# Varying a nanobody against a bacterial UBP-type domain

The target, a bacterial UBP-type domain-containing protein (possibly one domain of it): MEDRHIPGISLAAAPSGTGCAECLSGDGPGWWLHLRRCAQCGHIGCCDSSPSQHASAHARTAGHPVIRSFEPGEDWFYELPTKKFFRGPRLPDPQSRPPEQPSPGPAGKVPADWREHIHR

The starting nanobody: QVQLVESGGGLVQAGGSLRLSCAASGFTLKDVMVAWYRQAPGKQRELVAAIYNNDLTDYADFVKGRFTISRGNAKNTVYLQMNSLSVEDTAVYYCATPGTEDLGDPPIYWGQGTQVTVSS

A model of the two together, with the target as the first chain:
Amino acid sequence: MEDRHIPGISLAAAPSGTGCAECLSGDGPGWWLHLRRCAQCGHIGCCDSSPSQHASAHARTAGHPVIRSFEPGEDWFYELPTKKFFRGPRLPDPQSRPPEQPSPGPAGKVPADWREHIHR
Amino acid sequence: QVQLVESGGGLVQAGGSLRLSCAASGFTLKDVMVAWYRQAPGKQRELVAAIYNNDLTDYADFVKGRFTISRGNAKNTVYLQMNSLSVEDTAVYYCATPGTEDLGDPPIYWGQGTQVTVSS
């Protein structure tokens, strides 16, 4: 993809961890459906289908409009204001959550009725 | 419910052509980004081509010039025309699209895939 360079992608930023940083620190119900990686600073947050929508909140608060999937086997980037997917540069490892980590996660925090509590 | 169905795969000799189709049900593909991905055995899923809501297109470096992504006149179909196929193109091909416009970071819907096998 020849015109994929977007201001605000940092090749040096490492991911904050393997789960949603805010969920793990006790912000909200504490669980997520899927994870996103801020392309600028490496923040890992939960997607907009998740109860807390921390990745989008981070993008607005920090002014970092580009996320990458943090799910195994997915390499897409997404620019939130324009709603456009694209292939971007390789970011620092890890490129996704560990495959053995469940989705939804984290283990032990996901309610049995979680499907009733995601946004659609 | 969004459902995507790929078709048009099959066995073809090297140098040959195939046309893949992605059809949506319960959802229109008009005005949304649609991408084709492929996955060969033992490899990660990789982007092949994307078409955006403004009909701009992008291609992975390995397929540019040989493949063409396009929208059908029916508003629920996207095609991938594949020419000059080689054995390295053997893979399951998937179409993918984001979900509804109601979320800033929508879920990604994937089809079941269609097998492409290129014989030498």

Residues are numbered sequentially along each chain, without an antibody scheme. Every verdict on binding here rests on computed structures and outcomes, with nothing measured in a laboratory.

The site combined aromatic and charged surfaces. Binder Met33 (CDR1), Tyr52 (CDR2), Pro98 and Ile108 (both CDR3) gathered around target Phe85. CDR3 residues 103 to 106 reached a patch including target Arg36, Asp48 and Tyr78. Each design changed the best design so far, initially this starting nanobody.

## 1. Val32Tyr and Pro106Gly

Val32 in CDR1 had no lasting target contact, while Pro106 rested on target Tyr78. Changing both was predicted to be strongly deleterious, leaving no reliable pose. Glycine may have loosened a loop that proline held rigid.

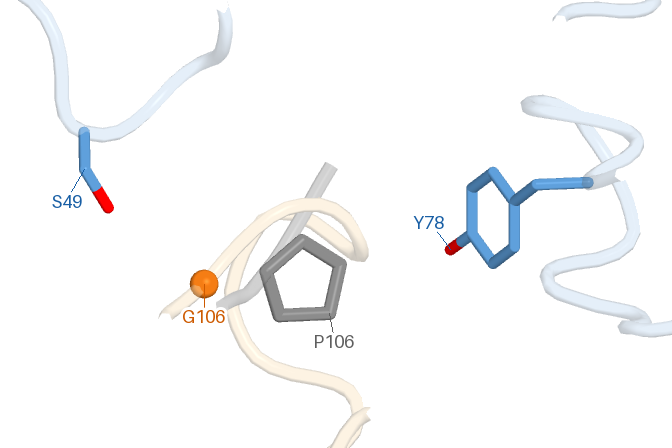
Pro106Gly near target Ser49 and Tyr78, with the old side chain gray, the new orange and target residues blue. Throughout, dashed lines are the polar contacts of just the one model drawn; the text follows the consensus of the predictions, so the two can differ.

## 2. Asp58Trp and Leu103Ile

Asp58 in CDR2 lacked a steady partner; Leu103 lay against target Asp48, His119 and Arg120. The prediction was severely deleterious, with the binder's placement uncertain. Isoleucine branches nearer the backbone and perhaps fitted poorly, though the bulky tryptophan could also be responsible.

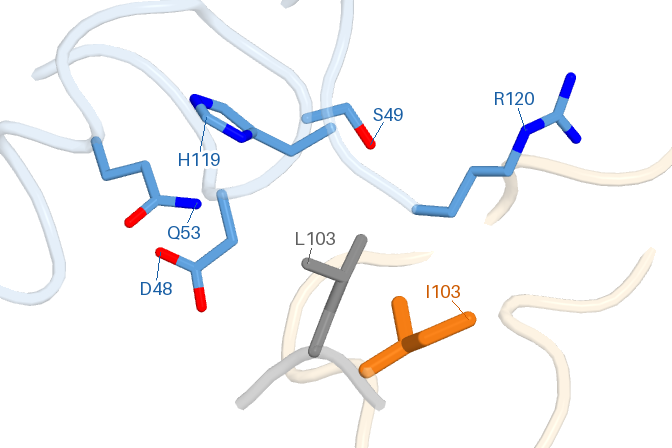
Leu103Ile near target Asp48, His119 and Arg120.

## 3. Met33Phe and Tyr52Phe

Both old residues touched target Phe85, and Tyr52 hydrogen-bonded to its backbone. The pair was predicted to be beneficial and was carried forward.

Phe33 met target Trp76 and Phe85, while Phe52 spanned target Phe85, Phe86 and Arg87. Binder Asn53 now bonded to the Phe85 backbone and touched target Lys84, and binder Gln44 reached target Pro99. Broader aromatic packing probably helped, although neither change can be credited alone.

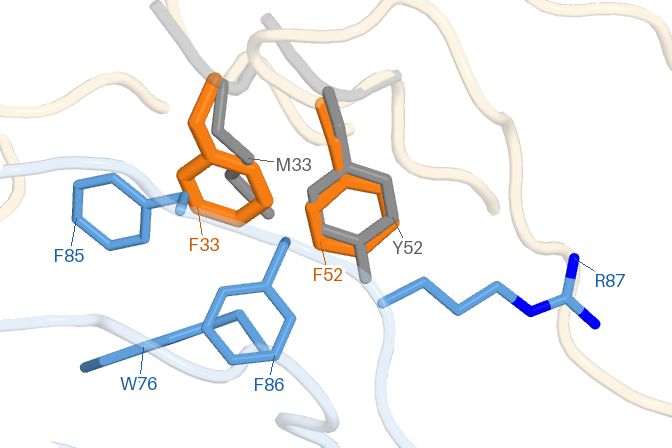
Met33Phe and Tyr52Phe near target Trp76, Phe85, Phe86 and Arg87, with the old binder overlaid on the new pose.

## 4. Phe33Leu and Asp105Ser

Phe33 touched target Trp76 and Phe85. Asp105 formed a salt bridge with target Arg36 and hydrogen bonds with target Asp48. These changes came out as strongly deleterious in the prediction, and no dependable pose emerged. Losing a ring and a charge plausibly weakened both parts of the site.

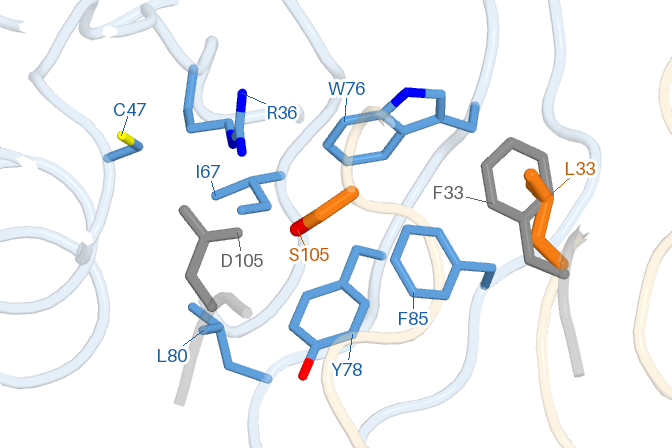
Phe33Leu and Asp105Ser overlaid on the earlier pose, near target Arg36, Trp76 and Phe85.

## 5. Phe33Met and Leu103Tyr

Methionine returned in place of the ring beside target Trp76 and Phe85, and tyrosine replaced the leucine against target Asp48, His119 and Arg120. A large deleterious effect was predicted, with no settled pose. Methionine had supported a pose at the start, which casts suspicion on tyrosine's bulk.

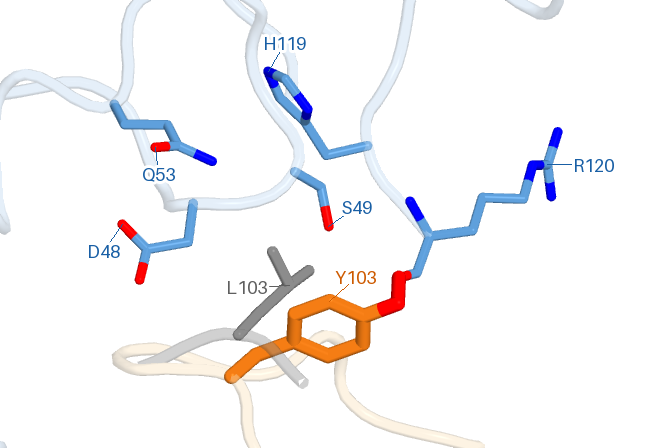
Leu103Tyr near target Asp48, His119 and Arg120.

## 6. Phe33Tyr and Leu103Lys

The same two contact positions received a hydroxyl and a positive charge, respectively. This was predicted to be highly deleterious, and the binder could not be placed reliably. Lysine might pair with target Asp48, but repulsion from target Arg120 or burial of the hydroxyl could outweigh that.

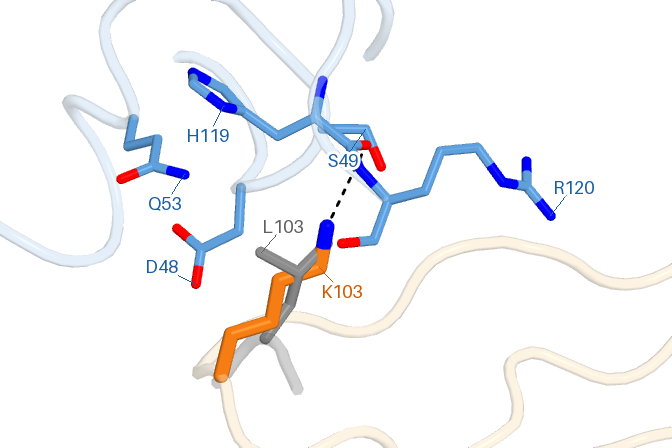
Leu103Lys near target Asp48, His119 and Arg120.

## 7. Phe33Ser and Tyr109Ala

Phe33 leaned on target Trp76 and Phe85, whereas Tyr109 in CDR3 had no consistent contact. Removing both rings was sharply deleterious in the model, leaving the pose unresolved. Serine was probably too small and polar for the aromatic patch.

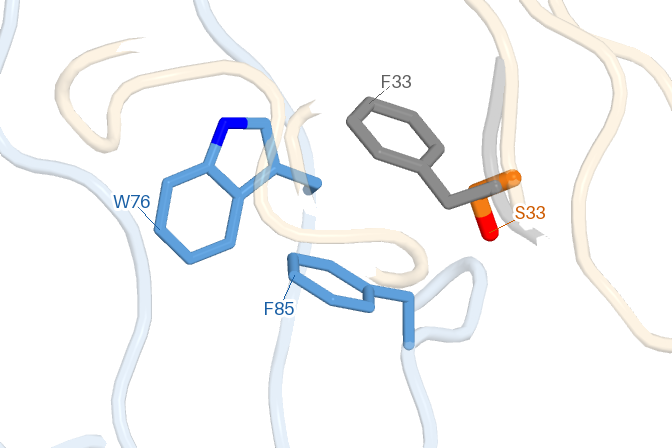
Phe33Ser overlaid on the earlier pose, near target Trp76 and Phe85.

## 8. Phe52Tyr and Pro106Gly

Phe52 covered target Phe85 through Arg87, and Pro106 sat on target Tyr78. The predicted effect was strongly deleterious. Tyr52 lost Arg87, while Gly106 left Tyr78 and only grazed target Arg36, Trp76 and Phe85. Binder Asn53 also lost its hydrogen bond. Thinner packing and a looser CDR3 may both have mattered.

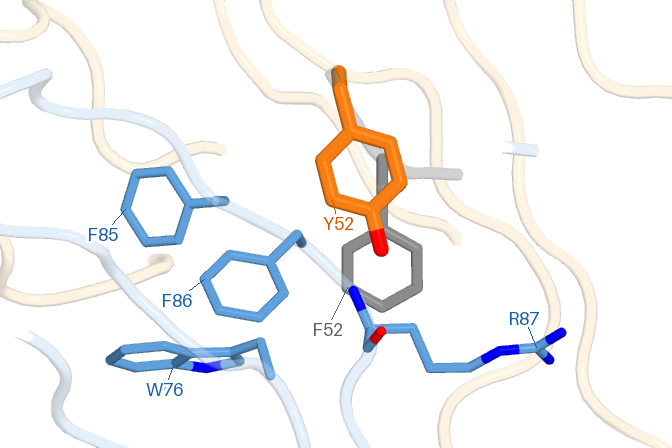
Phe52Tyr near target Phe85, Phe86 and Arg87.

## 9. Val34Thr and Pro107Leu

Val34 in CDR1 had no regular contact, and Pro107 in CDR3 just brushed target Ser49. Predicted to be beneficial, these changes joined Phe33 and Phe52 in the best design so far.

Thr34 still lacked a steady partner, and Leu107 lightly touched target Leu33, His34, Ser49 and Arg120. Nearby, binder Asp105 gained target Cys47 and Ile67, and binder Pro106 gained target Phe85, though binder Asn53 lost target Lys84. The benefit may have been indirect, through a better-seated CDR3.

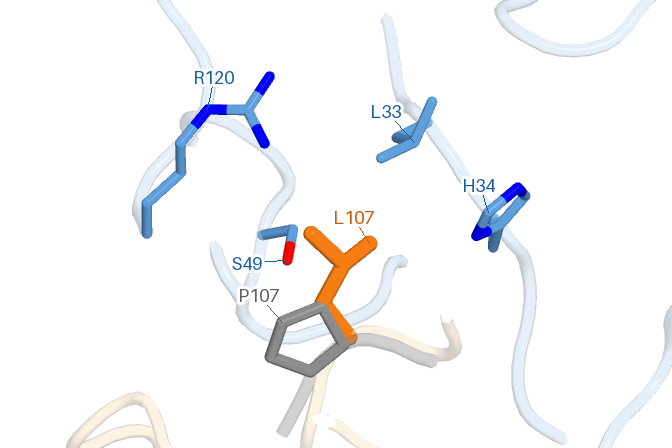
Pro107Leu near target Leu33, His34, Ser49 and Arg120.

## 10. Glu101Gly and Tyr109Pro

In CDR3, Glu101 lay against target Arg120, which Tyr109 now skimmed. Their replacement was predicted to be severely deleterious and gave no trustworthy pose. Glycine frees a backbone and proline restricts it, so either could have distorted the loop.

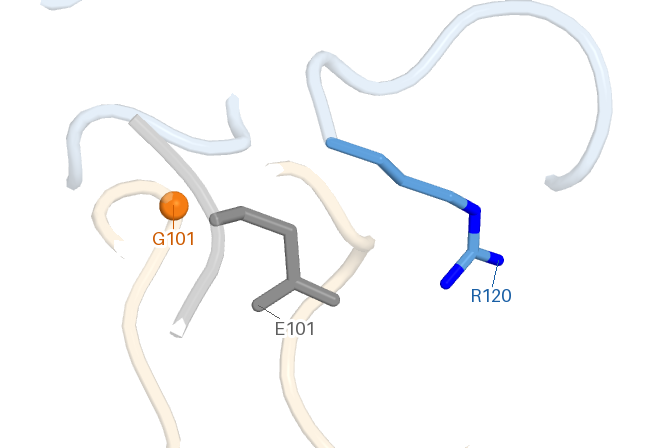
Glu101Gly overlaid on the earlier pose, near target Arg120.

## 11. Glu101Thr and Leu107Thr

Threonines replaced Glu101, against target Arg120, and Leu107, loosely touching target Leu33, His34, Ser49 and Arg120. The computed outcome was deleterious. Both threonines made only faint contacts, binder Phe52 lost target Phe85, and binder Asp58 lost target Arg87. Short, branched side chains may have reshaped CDR3 and disturbed packing elsewhere.

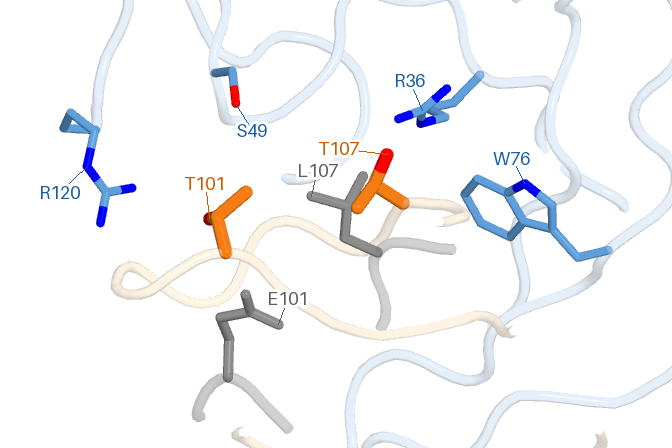
Glu101Thr and Leu107Thr near target Arg36, Ser49, Trp76 and Arg120, with the old binder overlaid on the new pose.

## 12. Phe33Ala and Ile108Leu

Both original residues contacted target Phe85, with Ile108 also on target Trp76. Modelling marked the pair as strongly deleterious and found no convincing placement. Alanine likely left a gap, obscuring any effect of the subtler leucine change.

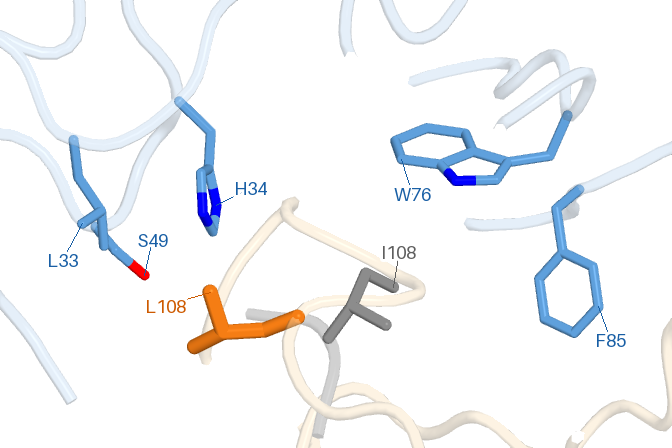
Ile108Leu near target Trp76 and Phe85.

## 13. Pro106Met and Leu107Ser

Pro106 bridged target Tyr78 and Phe85, next to the lightly engaged Leu107. The changes were predicted to be highly deleterious, with the pose in doubt. Methionine is also hydrophobic, so proline's shape may matter, although serine could have contributed.

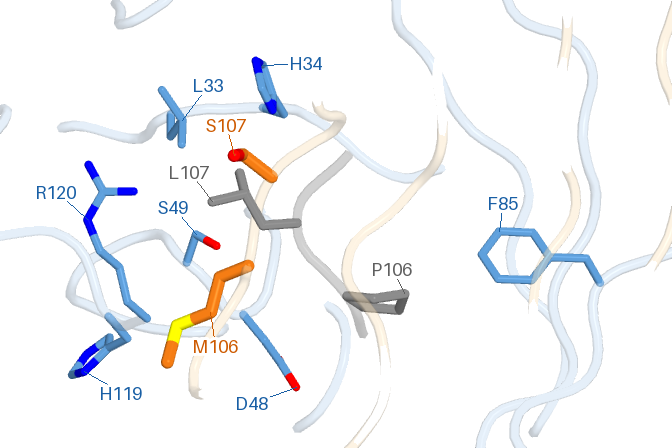
Pro106Met and Leu107Ser overlaid on the earlier pose, near target Leu33, His34, Ser49 and Phe85.

## 14. Phe52Tyr and Glu101Asp

Phe52 lay along target Phe85 through Arg87, and Glu101 against target Arg120. A deleterious effect was predicted, and the binder shifted. Tyr52 kept only Arg87, Asp101 hydrogen-bonded to target Ser49, and binder Gly104 lost its bond to target Asp48. The new contacts apparently failed to compensate.

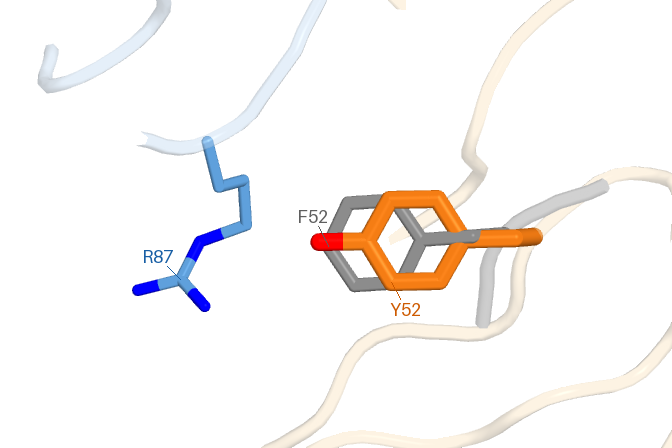
Phe52Tyr near target Arg87, with the old binder overlaid on the new pose.

## 15. Leu56Phe and Glu101Asp

Leu56 in CDR2 touched target Met1, and Glu101 target Arg120. This combination was predicted to be strongly deleterious. The pose moved, Phe56 found no stable partner, and binder Phe52 lost target Phe85 and Phe86. Asp101 again bonded to target Ser49, suggesting that the shorter acid encouraged a different pose.

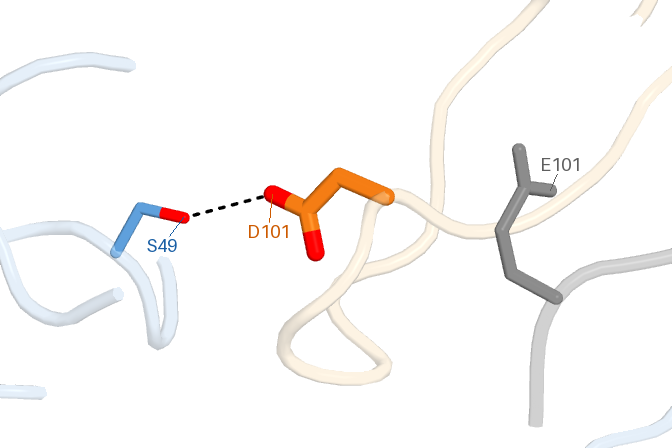
Glu101Asp near target Ser49, with the old binder overlaid on the new pose.

## 16. Asp102Thr and Asp105Asn

Asp102 in CDR3 had no persistent contact, while Asp105 held the salt bridge to target Arg36. Neutralizing both was severely deleterious by prediction, with no reliable pose. Asparagine preserves size but not charge, making the lost bridge a likely cause.

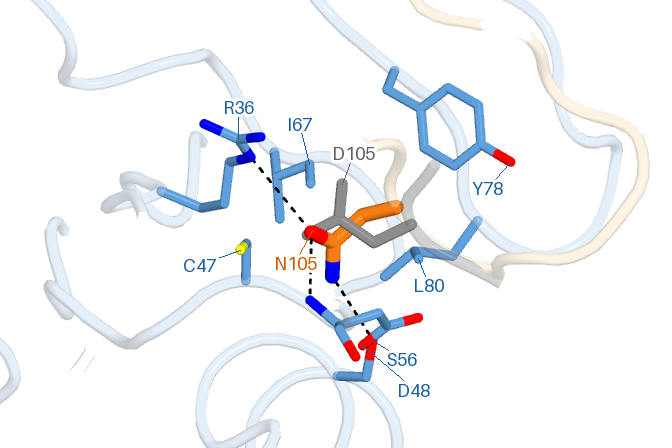
Asp105Asn near target Arg36, Cys47, Asp48 and Ile67.

## 17. Pro98Glu and Asp102Tyr

Pro98 rested against target Phe85; Asp102 had no steady partner. The model predicted a large deleterious effect and left the placement uncertain. A charged glutamate probably suited that nonpolar ring poorly, though the tyrosine's role is unknown.

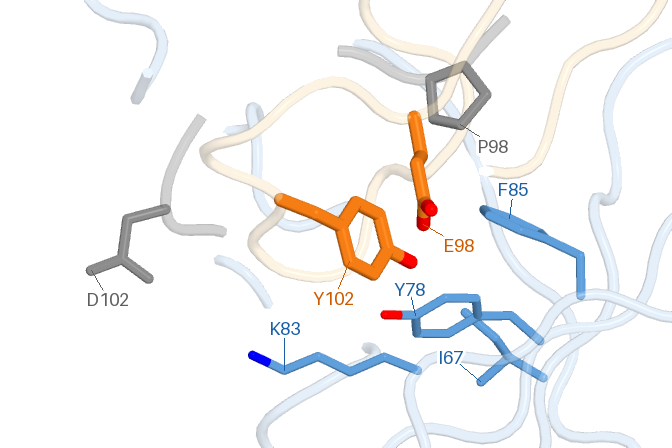
Pro98Glu and Asp102Tyr near target Ile67, Tyr78, Lys83 and Phe85.

## What the predictions favor

Design 9 was best overall, carrying Met33Phe, Val34Thr, Tyr52Phe and Pro107Leu. It was predicted to be far better than the start, with moderate confidence in its interface.

Its sequence: QVQLVESGGGLVQAGGSLRLSCAASGFTLKDVFTAWYRQAPGKQRELVAAIFNNDLTDYADFVKGRFTISRGNAKNTVYLQMNSLSVEDTAVYYCATPGTEDLGDPLIYWGQGTQVTVSS

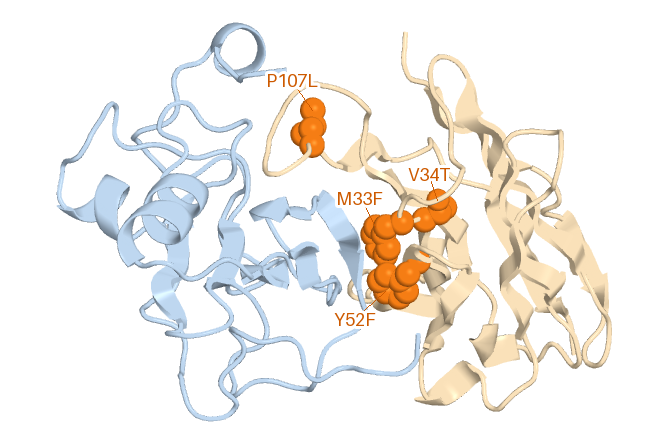
The final complex, with the target pale blue, the binder pale orange and side chains that differ from the start as orange spheres.

Because changes came in pairs, preferences at single positions are inferences. Around target Phe85, the predictions favor a nonpolar cluster of binder Phe33, Phe52, Pro98 and Ile108, with Pro106 also reaching target Tyr78.

At the charged patch, they favor binder Asp105 facing target Arg36, the Gly104 backbone bonding to target Asp48 and Tyr78, and Leu103 against target His119 and Arg120. Binder acids Glu101 and Asp58 met target Arg120 and Arg87, respectively. Binder Thr34 and Leu107 were favored together despite little direct contact.

The predictions argue against small or polar residues at binder position 33, a hydroxyl at 52, a shorter side chain at 101, a neutral one at 105, and replacing Leu103 or the prolines at 98 and 106.